# Reading a nanobody interface through its mutations

The starting design is a nanobody modelled against a largely helical, glutamate-rich face of its target, a polyhydroxyalkanoic acid system family protein from Candidatus Accumulibacter. All structures and binding effects described here are computed, and none has been measured.

Target sequence: MSEIIIRRRHDKSLAEARTAAEHMAGELQEEFGLDYAWDGNRMRFKRPGVTGELTLDEKEVSLSIRLGLLLFAVKPAIERAAHRYFDENFPV

Starting nanobody: QVQLVESGGGSAQPGGSLRLSCAVSGSISNIISVGWFRQAPGKQRELVARILPRTDSTNYADSVKGRFTISRDNGWNTVYLQSNSLKPEDSAVYYCNVRRRGANGLGADDYWGQGTQVTVSS

The predicted pose of the binder on its target:
């Protein structure tokens, strides 16, 4: 089981942060086929072999992605893309 | 595969406007996003505006929200950035970007134009 964890502080309002998170989720969905759904201030991602969670509060955004053993070889690519989308949607 | 040509850059006074255009040619299948990035001297390239073709949803950098508008024609042959209320901080080379899904359905390829300079005087 491999895990990717990314945390960033943000200076957005919670509403703005939620909008940025939805844009990021849409980009991940288009690139990797990860479906997402909100559960309160938490967003859950899934596809076969991948689960993930994004959590928001007023100061921080966190992303956790768990990869099954069959997807271990692609972990560096997913991690690079997750960081890229974080940098693009939650700059600084 | 995908060729991008930016135009419409130039000089502006503070408070002025410029309309940037990006001519898109080549294979446009499997597009994740189309957008504009910019890079000022000594800084990293940053996202300015992005649109997702499948949903037509748009995203803007906080620094340009309310001032810049991304748009496109119906066939995605041209993508535009209407840049209003320009500030000296907007001075940069602006790049058109197309991001396509990779051949195996994982990862992405970025295509970039050559860039167009926008200069807003102090």
């Amino acid at each position: 089981m491999s895990e990717i964890i990314i945390r960033r502080r943000h200076d957005k309002s919670l509403a703005e942060a939620r909008t940025a998170a939805e844009h990021m989720a849409g980009e991940l969905q288009e690139e990797f086929g990860l479906d997402y759904a909100w559960d309160g201030n938490r967003m859950r991602f899934k596809r076969p072999g991948v689960t993930g969670e994004l959590t928001l509060d007023e100061k921080e955004v966190s992303l956790s992605i768990r990869l099954g053993l069959l997807l271990f070889a692609v972990k560096p690519a997913i991690e690079r893309a997750a960081h890229r989308y974080f940098d693009e949607n939650f700059p600084v | 595969q995908v060729q991008l040509v930016e135009s419409g850059g130039g000089s502006a006074q503070p408070g002025g406007s410029l309309r940037l255009s990006c001519a898109v040619s080549g294979s446009i299948s499997n597009i994740i996003s189309v957008g504009w990035f910019r890079q000022a001297p000594g800084k990293q390239r940053e996202l300015v505006a992005r649109i997702l073709p499948r949903t037509d949803s748009t995203n803007y950098a906080d620094s340009v929200k309310g001032r810049f508008t991304i748009s496109r024609d119906n066939g995605w042959n041209t993508v535009y950035l209407q840049s209003n209320s320009l500030k000296p901080e907007d001075s940069a080379v602006y790049y058109c970007n197309v991001r396509r899904r990779g051949a195996n359905g994982l990862g992405a390829d970025d295509y970039w134009g050559q860039g167009t300079q926008v200069t807003v005087s102090s």

Numbering runs sequentially along each chain, without an antibody scheme. In the binder's CDR2 loop, Arg50 forms salt bridges with target Glu27 and Glu88, and Arg54 pairs with target Glu30. From CDR3, Arg99 also reaches target Glu88, while Ala108 rests against target Glu31. Ile32 in CDR1 covers target Glu30 and Glu31, and framework residues Phe37 and Leu47 lie against target Glu88.

Each variant mutates the binder and is compared with the template, the best design so far.

## 1. Arg54→His

Can histidine stand in for this CDR2 arginine?

Prediction: The mutation is tolerated, ranking about level, and the template stays. The salt bridge to target Glu30 gives way to side-chain and backbone hydrogen bonds with the same residue, which may compensate for the lost charge pair.

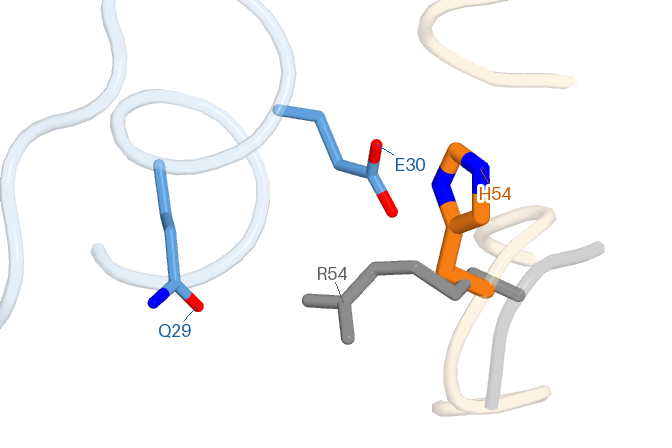
Arg54→His near target Gln29 and Glu30, with the old side chain gray, the new one orange and target residues blue. Throughout, dashed lines are the polar contacts of just the one model drawn; the discussion ignores those that don't recur across predictions.

## 2. Asn59→Lys/Gly105→Phe/Gly107→Phe

What happens with a lysine in CDR2 and two aromatic rings in CDR3?

Prediction: The variant ranks far worse and cannot be placed reliably. In the template, Asn59 touches target His23 and hydrogen-bonds to target Asn89, Gly107 grazes target Glu31 and Phe32, and Gly105 has no lasting contact. A lost hydrogen bond or a crowded loop could each be responsible.

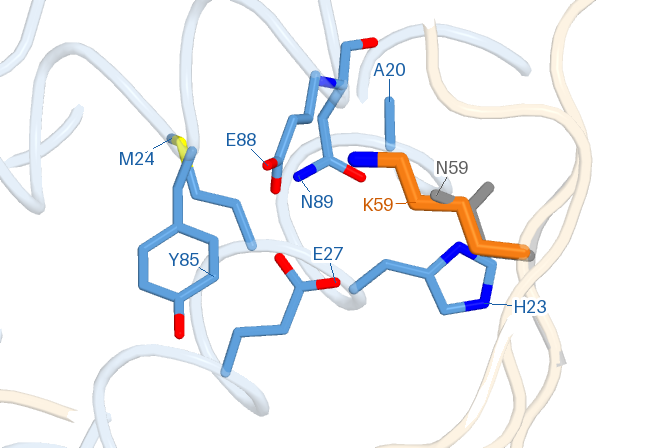
Asn59→Lys overlaid on the template's pose, near target His23, Glu88 and Asn89.

## 3. Ile32→Leu/Arg54→Pro/Arg99→Thr

How does the binder respond to a mutation in each CDR?

Prediction: It is much less likely to bind, by the model. Both arginines' salt bridges, to target Glu30 and Glu88, become impossible, and the side chain covering target Glu30 and Glu31 changes shape. Losing positive charge is a plausible cause, though no dependable pose confirms it.

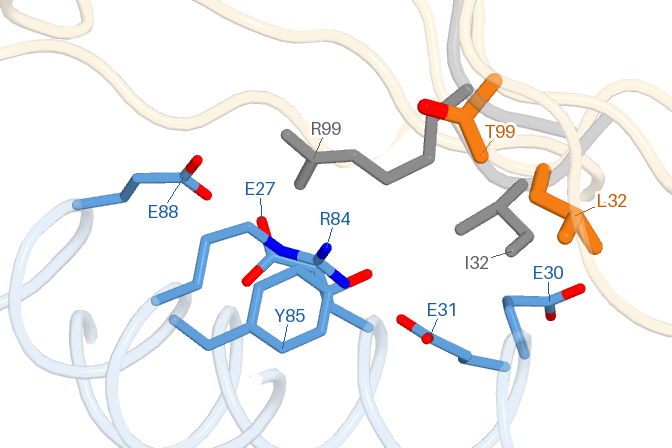
Ile32→Leu and Arg99→Thr on the template's pose, with target Glu30, Glu31, Tyr85 and Glu88.

## 4. Arg101→Gln

Does this CDR3 position need its charge?

Prediction: The ranking hardly moves, so the template is kept. Arginine hydrogen-bonds to the backbone of target Glu30, and glutamine to that of target Glu31, a job that requires no charge. Elsewhere, the binder gains contacts with target Glu27 and His23, while Arg99 stops leaning on target Arg84.

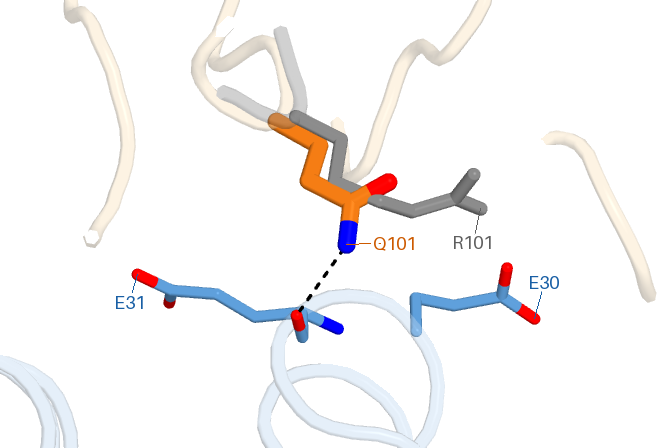
Arg101→Gln beside target Glu30 and Glu31.

## 5. Arg50→Leu/Leu52→Phe/Thr58→Glu

What if CDR2 gains hydrophobic bulk and an acid?

Prediction: The variant comes out far behind, with no trustworthy pose. Leucine cannot reproduce Arg50's salt bridges to target Glu27 and Glu88. Phenylalanine may crowd target Gly26, where Leu52 rests, and replacing Thr58, which skims target His23, brings negative charge toward an acidic face.

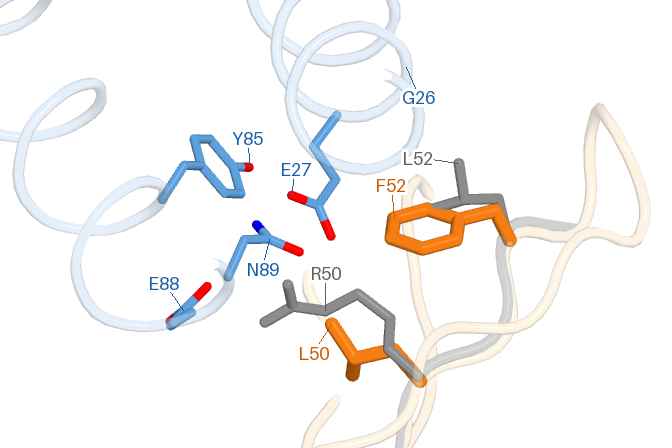
Arg50→Leu and Leu52→Phe superimposed on the template's pose, near target Gly26, Glu27 and Glu88.

## 6. Arg50→Lys/Arg54→Leu/Arg99→Trp

Can lysine, leucine and tryptophan take over from three arginines?

Prediction: The combination is severely damaging in the model, which finds no clear placement. Lysine keeps the charge at position 50, but leucine and tryptophan cannot form salt bridges with target Glu30 and Glu88. Tryptophan may also fit poorly beside target Arg84 and Tyr85.

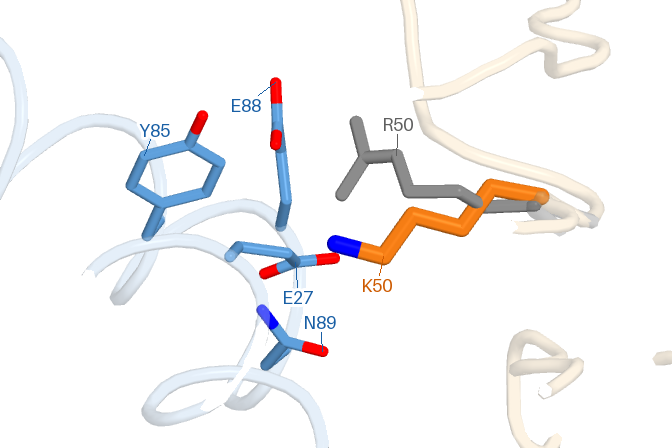
Arg50→Lys on the template's pose, among target Glu27, Tyr85, Glu88 and Asn89.

## 7. Pro53→Ile/Arg101→Gln/Ala108→Ser

What follows when Gln101 is joined by a CDR3 serine and a CDR2 isoleucine?

Prediction: The modelled interface improves, and this variant becomes the template. Ser108 keeps alanine's packing and backbone hydrogen bond with target Glu31, and adds hydrogen bonds to target Glu31 and Arg84. A hydroxyl can both donate and accept, which suits a spot between an acid and a base.

Gln101 bonds to the target backbone at Glu30 and Glu31, while position 53 makes no stable contact before or after. Phe37 loses its packing against target Glu88, as does Arg50 against target Glu27. Serine offers the most visible explanation, but its effect is not isolated.

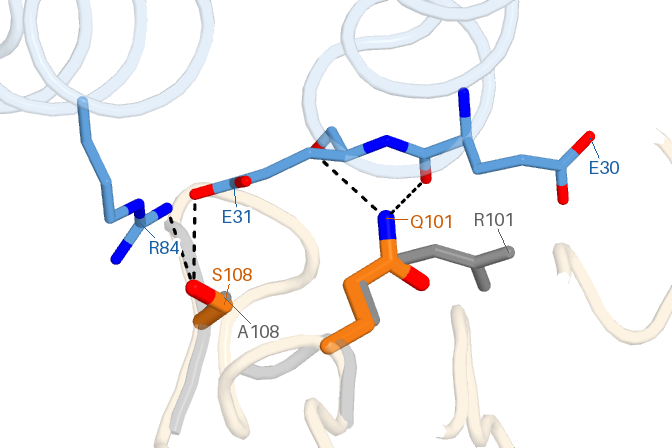
Ala108→Ser and Arg101→Gln with target Glu30, Glu31 and Arg84.

## 8. Arg99→Pro

What does proline do at this CDR3 position?

Prediction: This mutation alone ranks far worse and leaves the pose uncertain. Arg99 lies along target Arg84 and Tyr85 and pairs with target Glu88, which apparently outweighs its closeness to another positive charge. Proline removes that reach and may also distort the backbone.

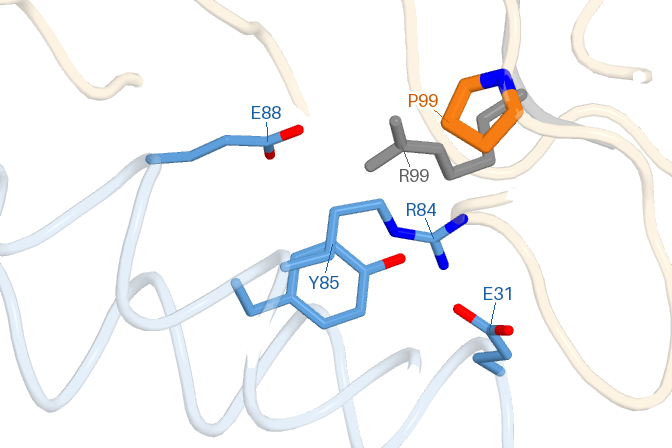
Arg99→Pro overlaid on the template's pose, near target Arg84, Tyr85 and Glu88.

## 9. Arg50→Tyr/Arg54→Tyr/Arg99→Lys

How do two CDR2 tyrosines and a CDR3 lysine compare with arginines?

Prediction: They fall far behind, and no convincing complex emerges. Tyrosine can hydrogen-bond but lacks the charge that pairs with target Glu27, Glu30 and Glu88. Keeping a positive residue at position 99 is not enough in this combination.

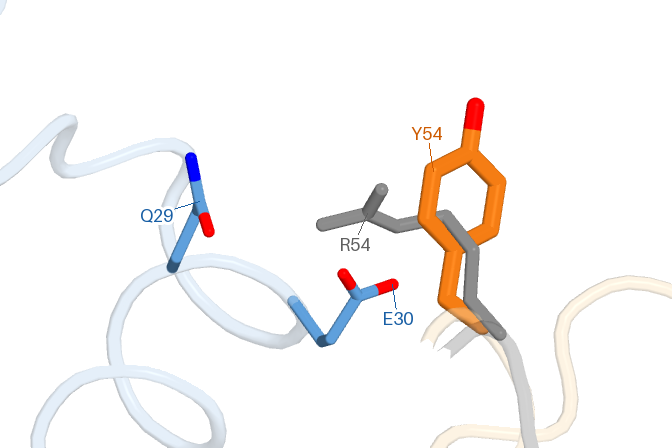
Arg54→Tyr on the template's pose, beside target Gln29 and Glu30.

## 10. Leu52→Phe/Arg54→Tyr/Ser108→Asp

What about aromatic rings in CDR2 with an aspartate in CDR3?

Prediction: Binding is expected to be much less likely, and the pose is unresolved. Aspartate replaces the serine bonded to target Glu31, so repulsion is plausible. The salt bridge to target Glu30 also goes, and phenylalanine may overfill Leu52's place against target His23, Gly26 and Glu27.

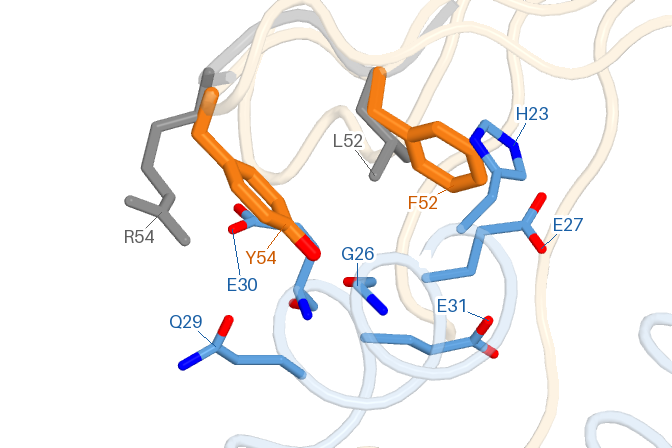
Arg54→Tyr and Leu52→Phe laid onto the template's pose, with target His23, Gly26, Glu27 and Glu30.

## 11. Asn104→Thr

Does exchanging one small polar CDR3 residue for another matter?

Prediction: The variant comes out ahead and is the new template. Neither residue touches the target consistently, so the contacts do not explain the gain.

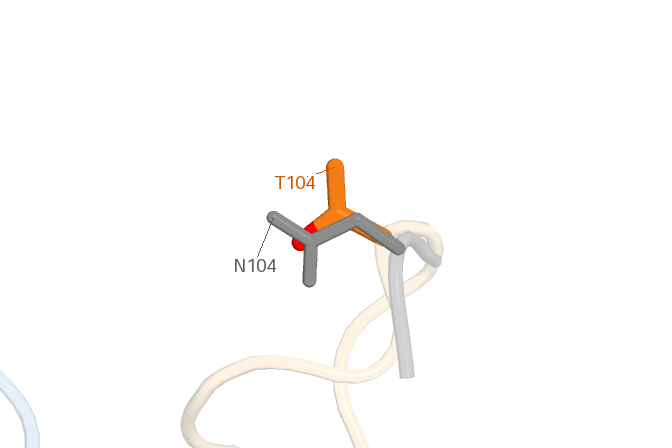
Asn104→Thr, with no target residue near enough to draw.

## 12. Arg54→His/Asn59→Arg/Ser108→Thr

What if CDR2's arginine moves from 54 to 59 while serine gains a methyl group?

Prediction: The modelled interface deteriorates sharply, leaving no reliable pose. His54 is tolerated alone in the starting design, so suspicion falls on its companions. Arginine may be too long for Asn59's niche among target His23, Glu88 and Asn89, and threonine's branch may disturb the bonds to target Glu31 and Arg84.

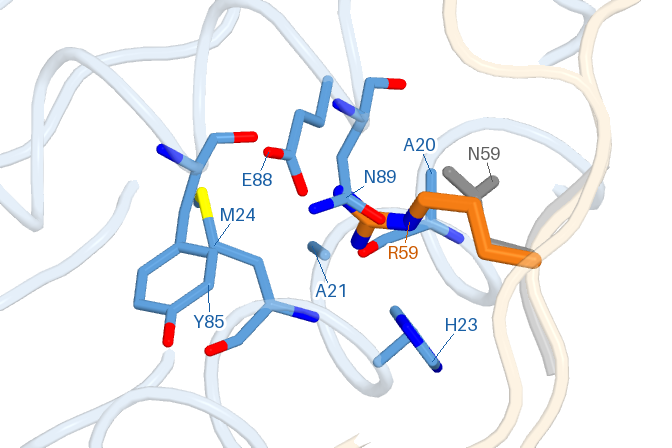
Asn59→Arg on the template's pose, near target His23, Glu88 and Asn89.

## 13. Leu106→Val/Gly107→Leu/Asp110→Thr

How does CDR3 take three closely spaced mutations?

Prediction: The variant ranks far worse, and its placement is doubtful. Valine shortens the side chain touching target Val74, leucine adds bulk where glycine brushes target Glu31 and Phe32, and threonine cannot keep Asp110's salt bridge to target Arg84. Any of these could contribute.

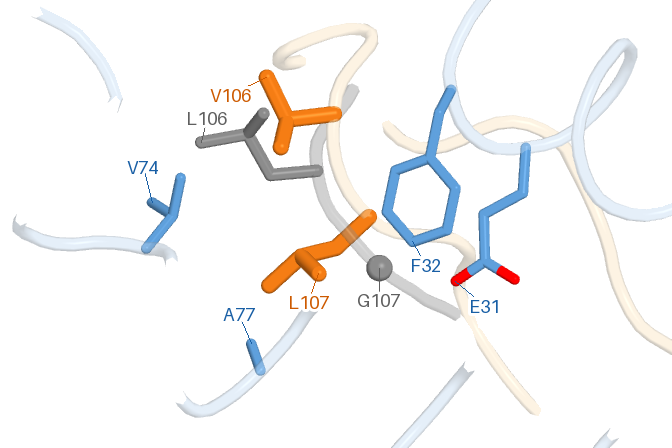
Gly107→Leu and Leu106→Val with target Glu31, Phe32, Val74 and Ala77.

## 14. Thr58→Ser/Asn59→Tyr/Ser108→Asn

Are neutral hydrogen-bonding side chains interchangeable in CDR2 and CDR3?

Prediction: These swaps are predicted to be highly damaging, with no settled pose. Thr58 only skims target His23, but Asn59 bonds to target Asn89 and the backbone of target Glu88, and Ser108 to target Glu31 and Arg84. Such bonds depend on distance and angle, which larger replacements may miss.

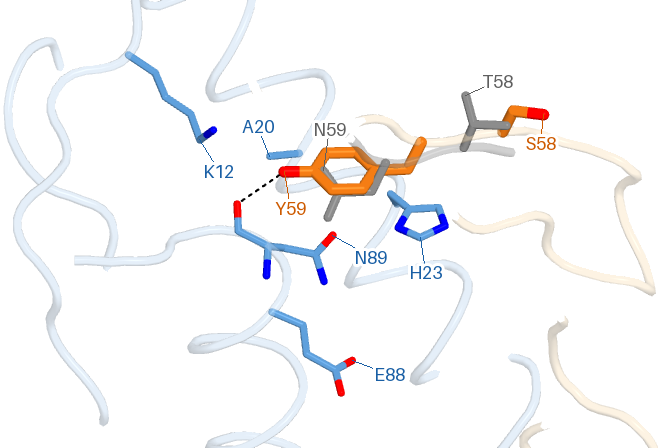
Asn59→Tyr and Thr58→Ser near target His23, Glu88 and Asn89.

## 15. Gln101→Arg/Gly102→Leu/Thr104→Asn

What happens when two original CDR3 residues return alongside a new leucine?

Prediction: The combination is advantageous in the model and becomes the template. Position 101 shifts its hydrogen bond from the backbone of target Glu31 to that of target Glu30. Positions 102 and 104 have no persistent contacts before or after, so the interface offers little explanation. Leucine might restrict a flexible loop, but it is not tested alone.

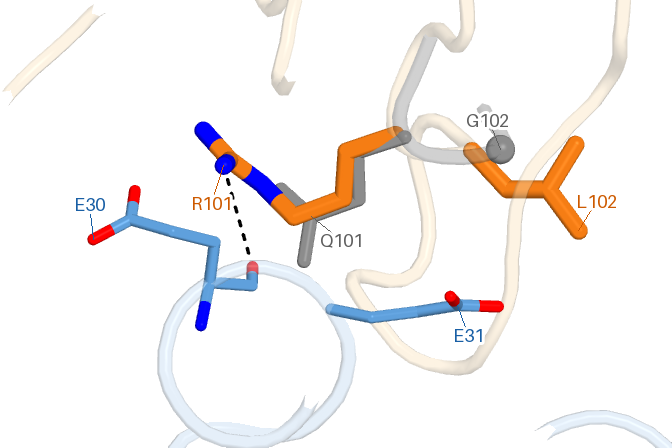
Gln101→Arg and Gly102→Leu with target Glu30 and Glu31.

## 16. Arg99→His/Arg101→His/Ser108→Arg

Can CDR3 carry its positive charge at a different position?

Prediction: This arrangement ranks far below the template and yields no credible pose. Histidine, shorter and mostly neutral, is unlikely to preserve Arg99's salt bridge to target Glu88 or Arg101's reach to the target backbone. Arginine at 108 could attract target Glu31, but may crowd and repel target Arg84.

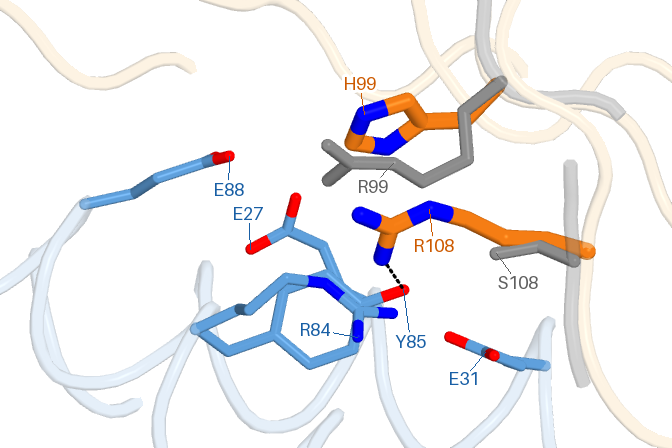
Ser108→Arg and Arg99→His overlaid on the template's pose, with target Glu31, Arg84, Tyr85 and Glu88.

## 17. Arg50→Lys

What does this CDR2 lysine do on its own?

Prediction: It is tolerated without a clear gain, and the template stands. In this template Arg50 pairs with target Glu88, whereas lysine reaches target Glu27 as well. Meanwhile, Asn59 loses its bond to the backbone of target Glu88 and its packing against target Asn89. Either positive side chain seems adequate, which points to the other mutations as the trouble in variant 6.

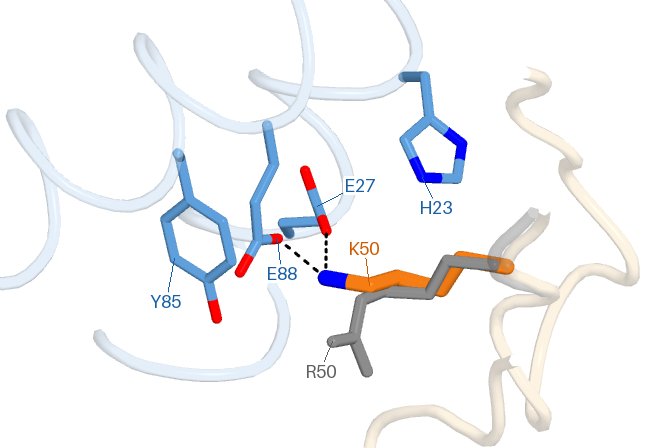
Arg50→Lys among target His23, Glu27, Tyr85 and Glu88.

## 18. Thr58→Gly/Gly105→Gln/Gly107→Gln

What if CDR2 gains a glycine while CDR3 gives up two?

Prediction: The variant comes out far behind and is not kept. Thr58's backbone hydrogen bond to target His23 disappears, along with the contacts Leu52 and Ser57 make there and Asn59's bond to the backbone of target Glu88. Both glycines lightly touch target Glu31 and Phe32, whereas Gln105 finds no steady partner and Gln107 meets target Ala77.

Phe37 gains packing against target Glu88 and Asp110 a salt bridge to target Arg84, but binder Asp62 approaches the like-charged target Glu16. The pattern suggests a shift that loosens CDR2.

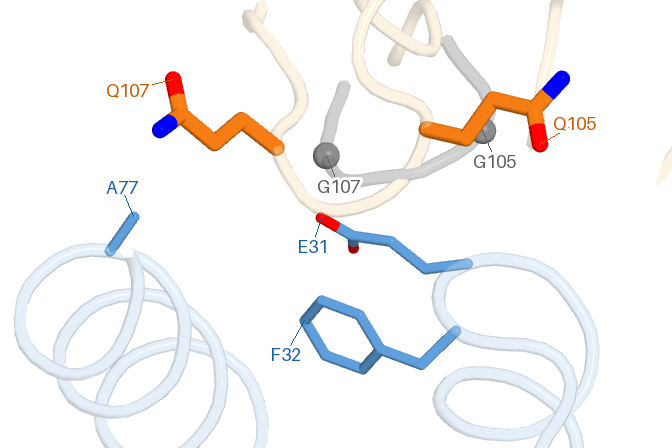
Gly107→Gln and Gly105→Gln with target Glu31, Phe32 and Ala77.

## What this target wants from a binder

The best design is variant 15, which ranks far better than the start and has a confidently predicted interface. Its net mutations are Pro53→Ile/Gly102→Leu/Ala108→Ser.

Final sequence: QVQLVESGGGSAQPGGSLRLSCAVSGSISNIISVGWFRQAPGKQRELVARILIRTDSTNYADSVKGRFTISRDNGWNTVYLQSNSLKPEDSAVYYCNVRRRLANGLGSDDYWGQGTQVTVSS

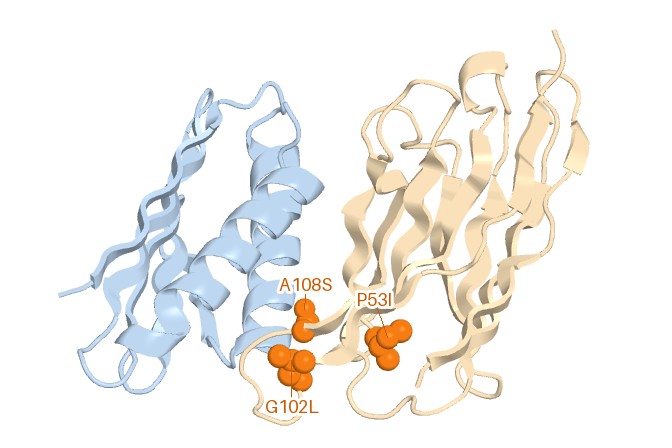
The whole final complex, with the target pale blue, the binder pale orange and side chains that differ from the start as orange spheres.

The predictions favor long, positive side chains facing the target's glutamates. Arg99 pairs with target Glu88, and every variant replacing it falls far behind, although only proline is tested alone. Position 50 accepts arginine or lysine near target Glu27 and Glu88, and position 54 accepts arginine or a hydrogen-bonding histidine at target Glu30. Position 101 reaches the target backbone with either arginine or glutamine.

Around these charges, the model prefers compact polar residues: Ser108 between target Glu31 and Arg84, and Asn59 beside target His23 and Asn89. Ile32, Leu47 and Leu52 supply aliphatic packing, while Ser57 and Thr58 hydrogen-bond to target His23. Ile53 and Leu102 accompany gains without steady target contact, so their roles remain unexplained.

The predictions disfavor stripping positive charge from several positions, enlarging Leu52, Asn59 or Ser108, and putting bulk in place of Gly105 or Gly107. These warnings come from combined mutations, so they apply most firmly to the combinations tried.